# Mutating a minibinder against a bacterial DUF2914 domain-containing protein

Target sequence: MMKSILGTAILLLAFQSVASGQTIAVEEFEFGTAVENRQIVNADSAFSADVGQVFCFTRITGAESETSVTHIWYLDGVEMATVELPVRGTDWRTWSSKTIFSDWTGEWSVDVLDAEGNMLMSKSFTVGM

Starting binder sequence: QLRLFDDDEPADYIVELTRRDPNGETRTFARLRVSERQAEEFKREFGDEFDVKIEPAEEDDDDFGIDTEFYKLLQ

Computed backbone of the complex, before any changes:
């Protein structure tokens, strides 16, 4: 059996939310070194160049039906990653994490977009500064 | 075809993918609420490279998380 079928068929992102007047909000937006028990660990806005990875934790509220948010990671204004995350409830916790190589020092940021691509919030952290 | 958002099957399971880094620390790559079928497929596809933990979802499991590099593997 071909592994590519399982690898390519595991995930299709299906967006079901209708954005007819729905307003969702980012109630918590934190950076840290892990997420445990639905909480950010070692929350901070500045990390050493040796951090290895950073977690971006967001708590999304106000969804009236299933929707999504997108985390877009930047280093010094250059897009480094993008992840679409489902939001399946009216008070929903979701996170993404990014490997940070030791020479990727500078100002990082994450933009949080709604399912229509509108900016909900943006927040920055530093590495090795 | 697998869909995390619109699976026709109930999302009754939590799948957690971890791996030890070379420095000995355990790193979490995903924590996903999925159907039983999806959980079995994660185990088949990724069980050789990752520690894949599958457990029934609890009522208050209201979170979703994924590593950016792992997300790209699913694309």
């Amino acid at each position: 059996m071909m592994k590519s079928i399982l690898g390519t068929a595991i995930l299709l992102l299906a967006f079901q939310s209708v954005a007819s007047g729905q307003t969702i909000a980012v109630e918590e937006f934190e950076f840290g070194t892990a997420v445990e028990n639905r909480q950010i660990v070692n929350a901070d806005s500045a990390f050493s160049a040796d951090v290895g990875q950073v977690f971006c934790f967001t708590r999304i509220t106000g969804a009236e039906s299933e929707t999504s948010v997108t985390h877009i990671w930047y280093l010094d204004g250059v897009e480094m990653a993008t992840v679409e995350l489902p939001v399946r409830g009216t008070d929903w916790r979701t996170w993404s994490s990014k490997t940070i190589f030791s020479d990727w020092t500078g100002e990082w940021s994450v933009d949080v977009l709604d399912a229509e691509g509108n900016m909900l919030m943006s927040k920055s952290f530093t590495v090795g500064m | 075809q697998l869909r995390l958002f619109d699976d026709d099957e109930p999302a009754d399971y939590i799948v957690e993918l971890t791996r030890r880094d070379p420095n000995g620390e355990t790193r979490t790559f995903a924590r996903l609420r999925v159907s039983e079928r999806q959980a079995e497929e994660f185990k088949r596809e990724f069980g050789d490279e990752f520690d894949v933990k599958i457990e029934p979802a609890e009522e208050d499991d209201d979170d979703f998380g994924i590593d950016t590099e792992f997300y790209k593997l699913l694309q």

All structures and effects on binding described here are computed predictions, not laboratory measurements.

## Arg3Trp

The Arg3Trp mutant scores level with the starting design, which serves as the baseline. Arg3, in the binder's N-terminal loop, lies against the target's Leu12, whereas the tryptophan finds no consistent partner. Losing the Leu12 contact has no apparent cost, which suggests that it contributes little. The baseline keeps arginine.

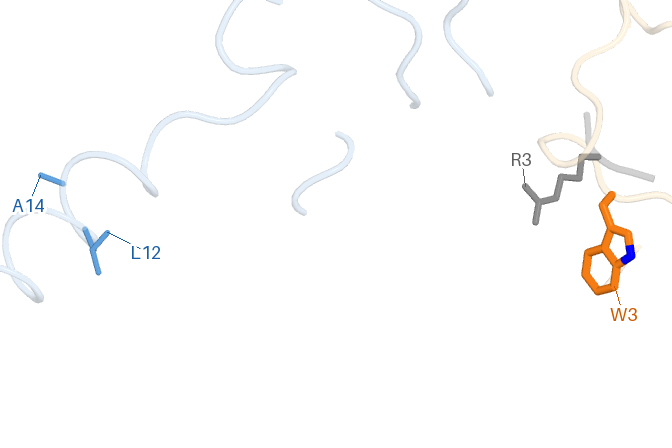
Arg3Trp near the target's Leu12 and Ala14, with the old side chain in gray, the new one in orange and target residues in blue. Dashes in these pictures mark polar contacts in a single prediction; only those that persist from model to model count as bonds in the text.

## Gln1Trp

Gln1Trp is computed to be neutral. The glutamine at the tip of the binder has no lasting contact with the target, and the tryptophan only grazes the target's Glu84 as the binder settles into a different pose. A large ring probably offers little unless it can be buried. The mutation is not kept.

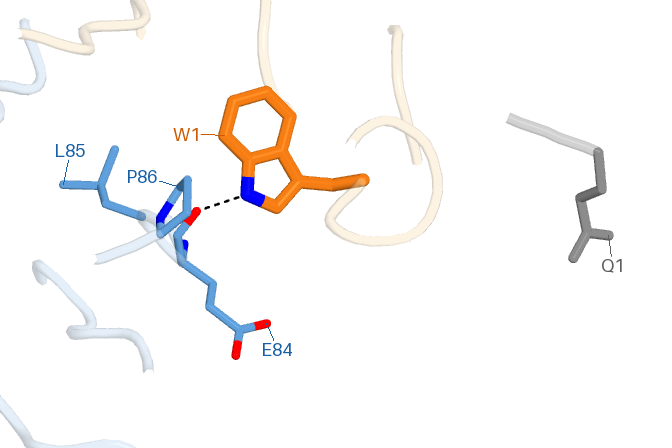
Gln1Trp with the target's Glu84, Leu85 and Pro86, the old binder overlaid on the new pose.

## Phe42Glu

With Phe42Glu, the design again scores on a par with the baseline. Position 42 is in the binder's first helix, and neither the aromatic nor the acidic side chain engages the target steadily. Elsewhere, binder Phe5 picks up a contact with the target's Ser68, to no evident benefit. Phe42 stays.

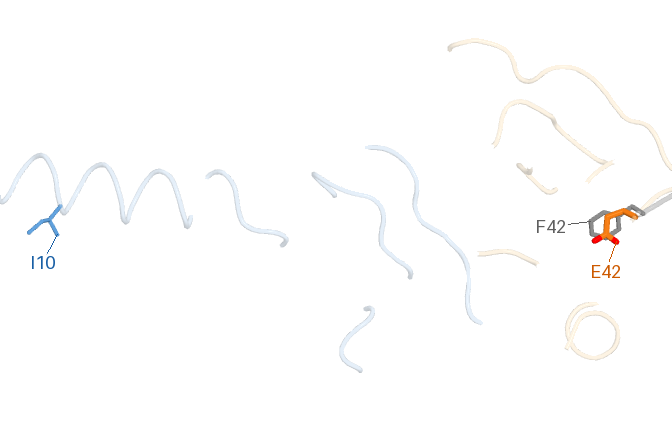
Phe42Glu with the target's Ile10.

## Gly65Ile

Gly65Ile is computed to be unfavorable. Gly65 belongs to the binder's fourth strand, which pairs through backbone hydrogen bonds with the target strand running from Arg93 to Ser97. The glycine only brushes the target's Trp95, while isoleucine presses against Trp95, Val35 and Phe55.

That looks like useful hydrophobic packing, but the pose moves. Binder Asp63 gains contact with Trp95 and binder Asp67 a hydrogen bond to the target's Gln53. Meanwhile, binder Asp62 loses its backbone hydrogen bond with the target's Arg93, and binder Thr28 and Phe64 come away from the target's Trp95 and Trp92, respectively. The likely reading is that making room for a side chain disturbs the fit of the strand. Glycine is retained.

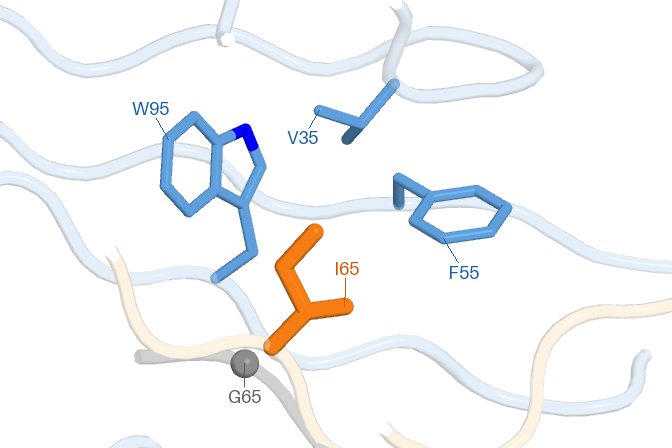
Gly65Ile with the target's Val35, Phe55 and Trp95.

## Phe5Leu

The Phe5Leu mutant scores neither above nor below the baseline. In the binder's N-terminal loop, Phe5 rests on the target's Pro86. Leucine preserves that contact and also reaches the target's Glu84. An aliphatic group thus seems able to stand in for the ring, but with no predicted gain it is not adopted.

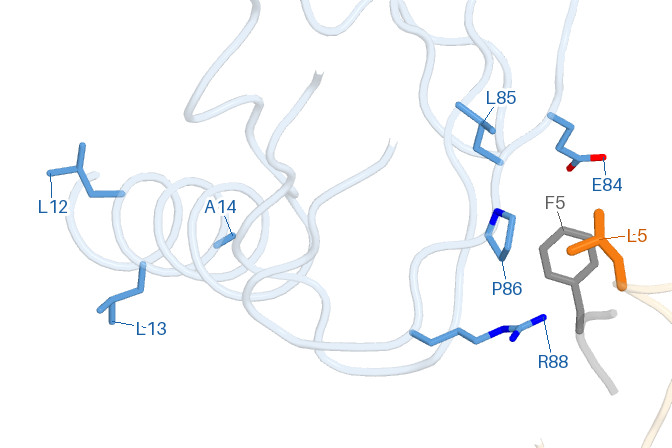
Phe5Leu with nearby target residues, including Glu84, Leu85, Pro86 and Arg88.

## Phe5Leu and Asp6Ala

Combining Phe5Leu with Asp6Ala makes no real difference to the predicted binding. Binder Asp6 sits close to the target's Glu66, and alanine removes this pairing of negative charges. However, the pose changes, and neither Leu5 nor Ala6 holds on to the target. Relief from repulsion may be offset by the lost Pro86 contact, or both may matter little in this pose. Neither mutation is carried forward.

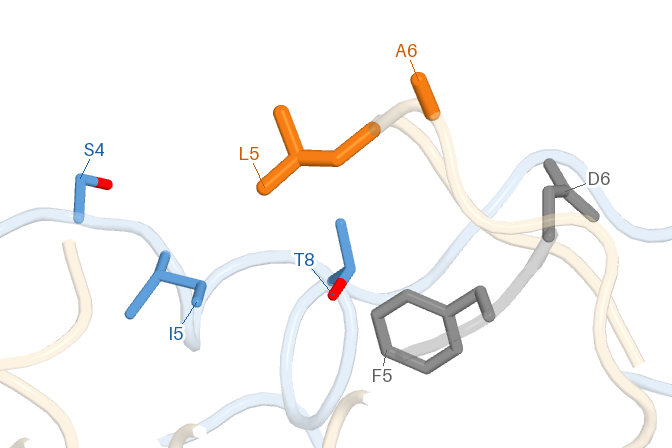
Phe5Leu and Asp6Ala with the target's Ser4, Ile5 and Thr8, the old binder overlaid on the new pose.

## Asp7Phe and Phe64Met

The double mutant Asp7Phe, Phe64Met scores above the baseline. Asp7 has no stable partner, but phenylalanine at this loop position lies against the target's Glu66, Pro86 and Arg88. An aromatic ring is well suited to a proline and to the long side chain of an arginine, and the change also removes a negative charge from the vicinity of Glu66.

In the binder's fourth strand, Phe64 contacts the target's Leu85, Pro86 and Trp92. Methionine keeps only Trp92 among these, while preserving the backbone's hydrogen bonds to the target's Arg93, Thr94 and Trp95. The pose adjusts, bringing binder Phe5 onto the target's Ser68 and binder Ala11 onto Arg88. The flexible methionine may leave room for the loop around Pro86, but neither mutation is tested alone, so the credit belongs to the pair. This mutant becomes the baseline.

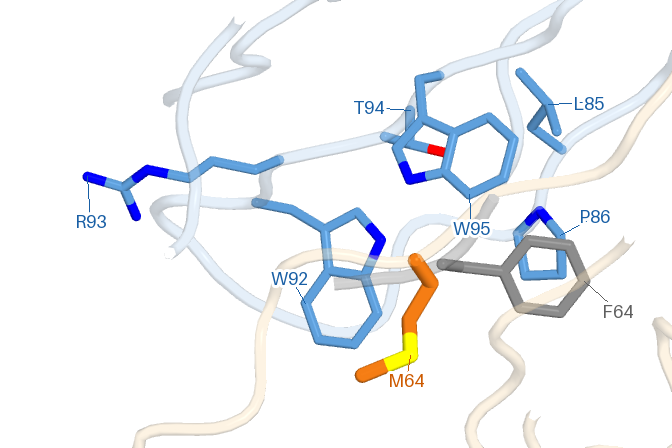
Phe64Met with the target's Leu85, Pro86 and Trp92 through Trp95.

## Leu32Phe

Leu32Phe scores below the new baseline. Neither side chain at this position in the binder's second strand makes steady contact with the target, so the effect appears indirect. The backbones of binder Leu4 and Arg33 lose their hydrogen bonds to the target's Arg88, and binder Ala11 loses contact with it too. The larger ring may alter the binder's own packing enough to displace the groups that surround this arginine. Leucine stays.

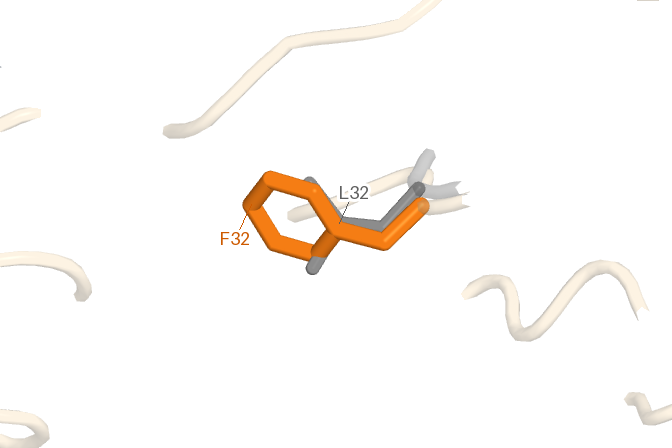
Leu32Phe, with no target residue close enough to be drawn.

## Gly65Met

Placing methionine at 65, as Gly65Met, is computed to be unfavorable. In the baseline, the glycine lightly touches the target's Thr94 and Trp95. Methionine packs against Trp95, as does binder Asp63, and binder Met64 now reaches the target's Pro86 and Arg88.

In exchange, binder Ile66 loses its backbone hydrogen bond with the target's Ser97, binder Arg27 its hydrogen bond to the target's Gln53, and binder Phe7 its contact with Pro86. Both branched isoleucine and flexible methionine therefore cost part of the strand pairing, which points to a shortage of space at this position. The baseline is unchanged.

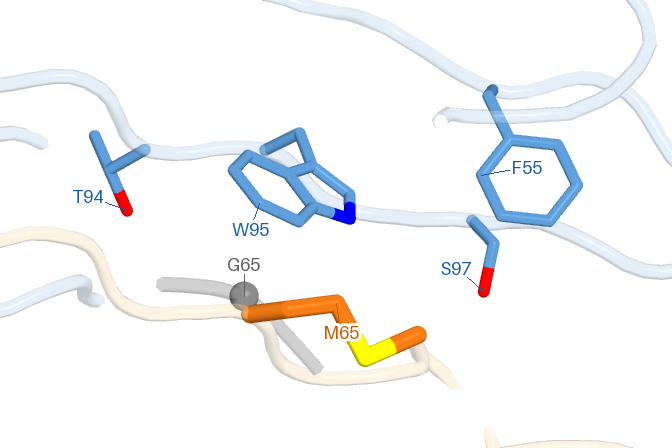
Gly65Met with the target's Phe55, Thr94, Trp95 and Ser97.

## Ala30Gly

The Ala30Gly mutant scores about even with the baseline. Ala30, in the binder's second strand, has no regular contact with the target, and glycine comes only marginally into reach of the target's Trp95. Binder Phe7 slips off the target's Pro86, so that contact can evidently be lost without a clear penalty in this setting. Alanine is kept.

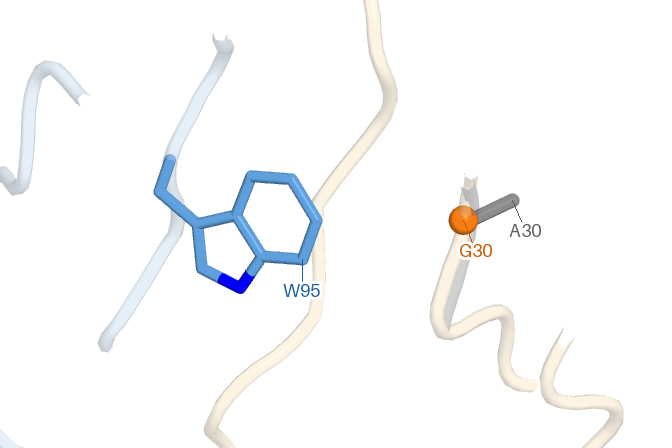
Ala30Gly with the target's Trp95.

## Phe5His and Gly65Met

Together, Phe5His and Gly65Met score below the baseline. Binder Phe5 by now sits against the target's Ser68, Glu84, Leu85 and Pro86, whereas the more polar histidine only skims Glu66, Thr67, Ser68, Pro86 and Arg88. Met65 again lies on the target's Trp95.

Binder Phe7 loses both Pro86 and Arg88, and binder Arg27 loses its hydrogen bond to the target's Gln53. The gains, which include a salt bridge from binder Asp63 to the target's Arg38, do not compensate. Because Gly65Met is already unfavorable alone, the result cannot be pinned on histidine, although its loose contacts suggest a poorer fit. Both mutations are dropped.

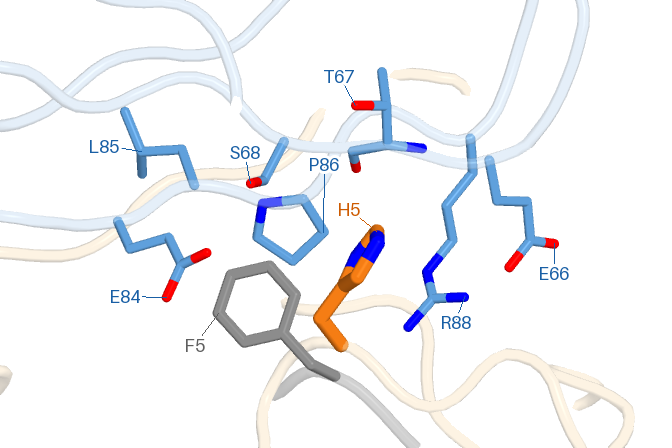
Phe5His with the target's Glu66, Thr67, Ser68, Glu84, Leu85, Pro86 and Arg88.

## Asp63Ala

Asp63Ala is computed to be favorable. Position 63 lies in the loop just before the binder's fourth strand. In the baseline, the aspartate touches the target's Arg38 without forming a salt bridge. Alanine keeps that contact, and its backbone now hydrogen-bonds to the target's Arg93 and Trp95. Binder Asp62 also gains a hydrogen bond to the Arg93 backbone.

An acid beside an arginine might seem worth keeping, but the small, uncharged side chain appears to let the main chain approach more closely and extend the pairing. Ala63 enters the baseline.

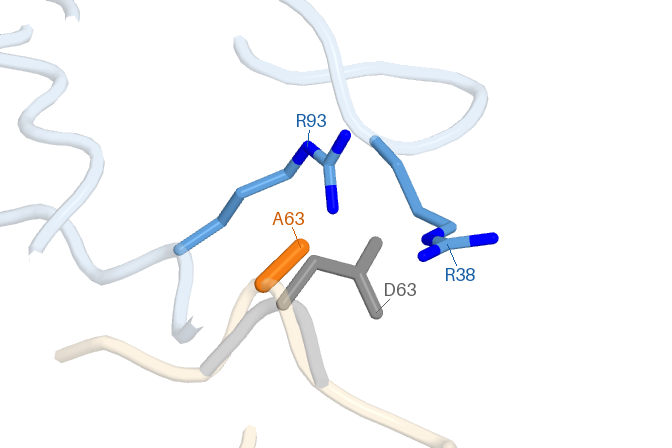
Asp63Ala with the target's Arg38 and Arg93.

## Phe5Val

The Phe5Val mutant scores above the baseline. Valine contacts the same target residues as phenylalanine: Ser68, Glu84, Leu85 and Pro86. Nearby, binder Phe7 extends its reach to the target's Thr67, while the backbone of binder Leu4 gives up its hydrogen bond to the target's Arg88.

A compact, branched side chain may cover this patch while letting Phe7 seat more fully. Leucine was neutral here, but that was before Phe7 was present, so the two are not directly comparable. Val5 is carried forward.

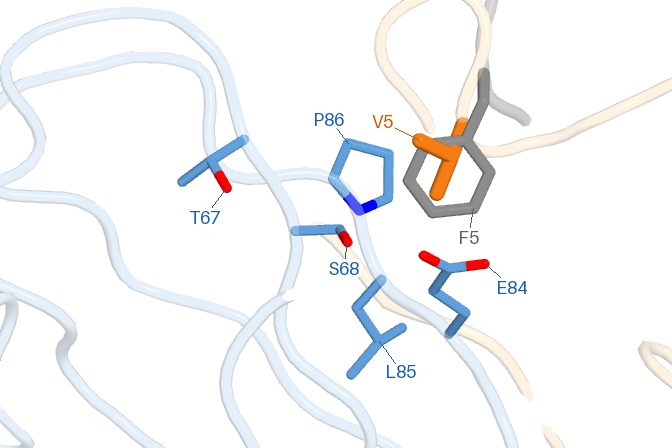
Phe5Val with the target's Thr67, Ser68, Glu84, Leu85 and Pro86.

## Phe7Tyr and Glu69Gln

The pair Phe7Tyr and Glu69Gln is computed to be neither favorable nor unfavorable. Tyrosine keeps the ring's contacts with the target's Glu66, Thr67, Pro86 and Arg88, and adds hydrogen bonds to the backbone of Thr67 and Val87. In the binder's second helix, Glu69 forms a salt bridge with the target's Lys98, which neutral glutamine no longer engages. A gain and a loss may cancel, or both effects may be small. The baseline keeps Phe7 and Glu69.

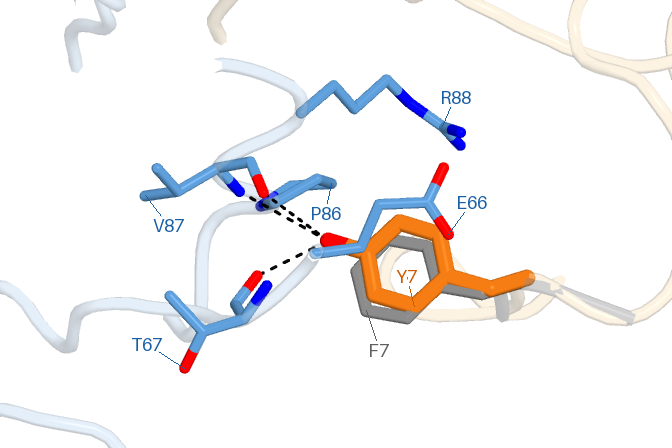
Phe7Tyr with the target's Glu66, Thr67, Pro86, Val87 and Arg88.

## Ile66Val

Ile66Val scores much the same as the baseline. This residue in the binder's fourth strand meets the target through backbone hydrogen bonds with Trp95 and Ser97, and valine preserves them. Both side chains are beta-branched and suit a strand, which probably explains the tolerance. Isoleucine remains.

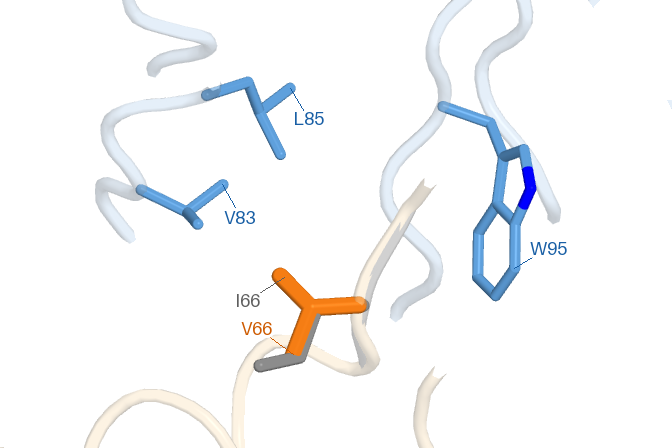
Ile66Val with the target's Val83, Leu85 and Trp95.

## Ala11Leu

For Ala11Leu, the computed effect is unfavorable. Both side chains at this loop position contact the target's Arg88, but with leucine the binder repositions. Binder Val5 loses the target's Leu85, and binder Phe7 loses Thr67 and Pro86. The extra bulk finds no new partner and seems to push the loop off its patch. Alanine is retained.

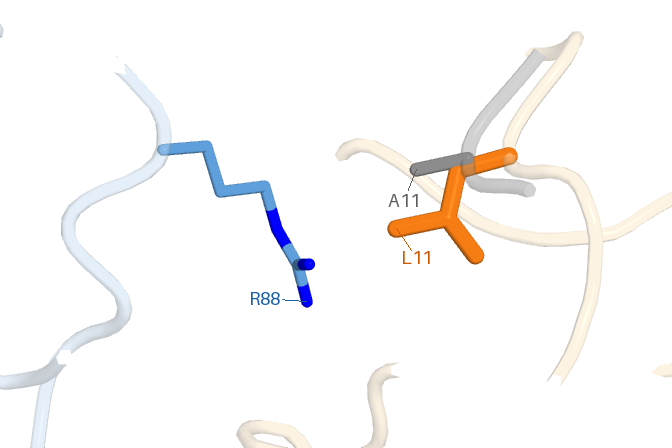
Ala11Leu with the target's Arg88.

## The final design and what the target favors

The best design carries Phe5Val, Asp7Phe, Asp63Ala and Phe64Met. It scores far above the starting binder, and its interface is predicted with confidence.

Final binder sequence: QLRLVDFDEPADYIVELTRRDPNGETRTFARLRVSERQAEEFKREFGDEFDVKIEPAEEDDDAMGIDTEFYKLLQ

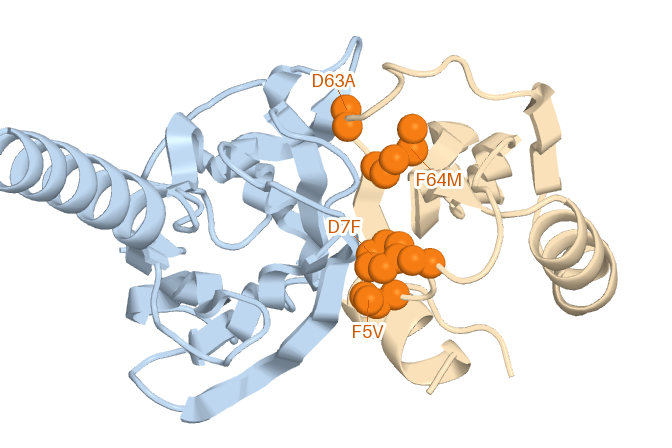
The final complex, with the target in pale blue, the binder in pale orange and the side chains that differ from the start as orange spheres.

The predictions favor a binder whose residues 62 to 68 run along the target's Arg93 to Ser97, held largely by backbone hydrogen bonds. This stretch does best with alanine at 63 and glycine at 65, and accepts isoleucine or valine at 66. Methionine at 64, introduced alongside Phe7, lies against the target's Trp92.

The other favored feature is a binder loop covering the target's Pro86 and Arg88, with compact, nonpolar valine at 5, an aromatic ring at 7 and small alanine at 11.

Around these, the modelled complex has salt bridges from binder Asp62 to the target's Arg38 and Arg93, and from binder Glu69 to the target's Lys98. Binder Arg27 hydrogen-bonds to the target's Gln53 and Thr99, and binder Thr68 and Tyr71 cover the target's Trp73, Ala81 and Val83. None of these binder residues is mutated alone, so their individual worth is unknown.

The predictions argue against added bulk at binder positions 11, 32 and 65, where larger side chains cost contacts elsewhere. Tryptophan at 1 or 3 brings no computed gain. Overall, they favor side chains that let the strand pair closely and the loop stay seated.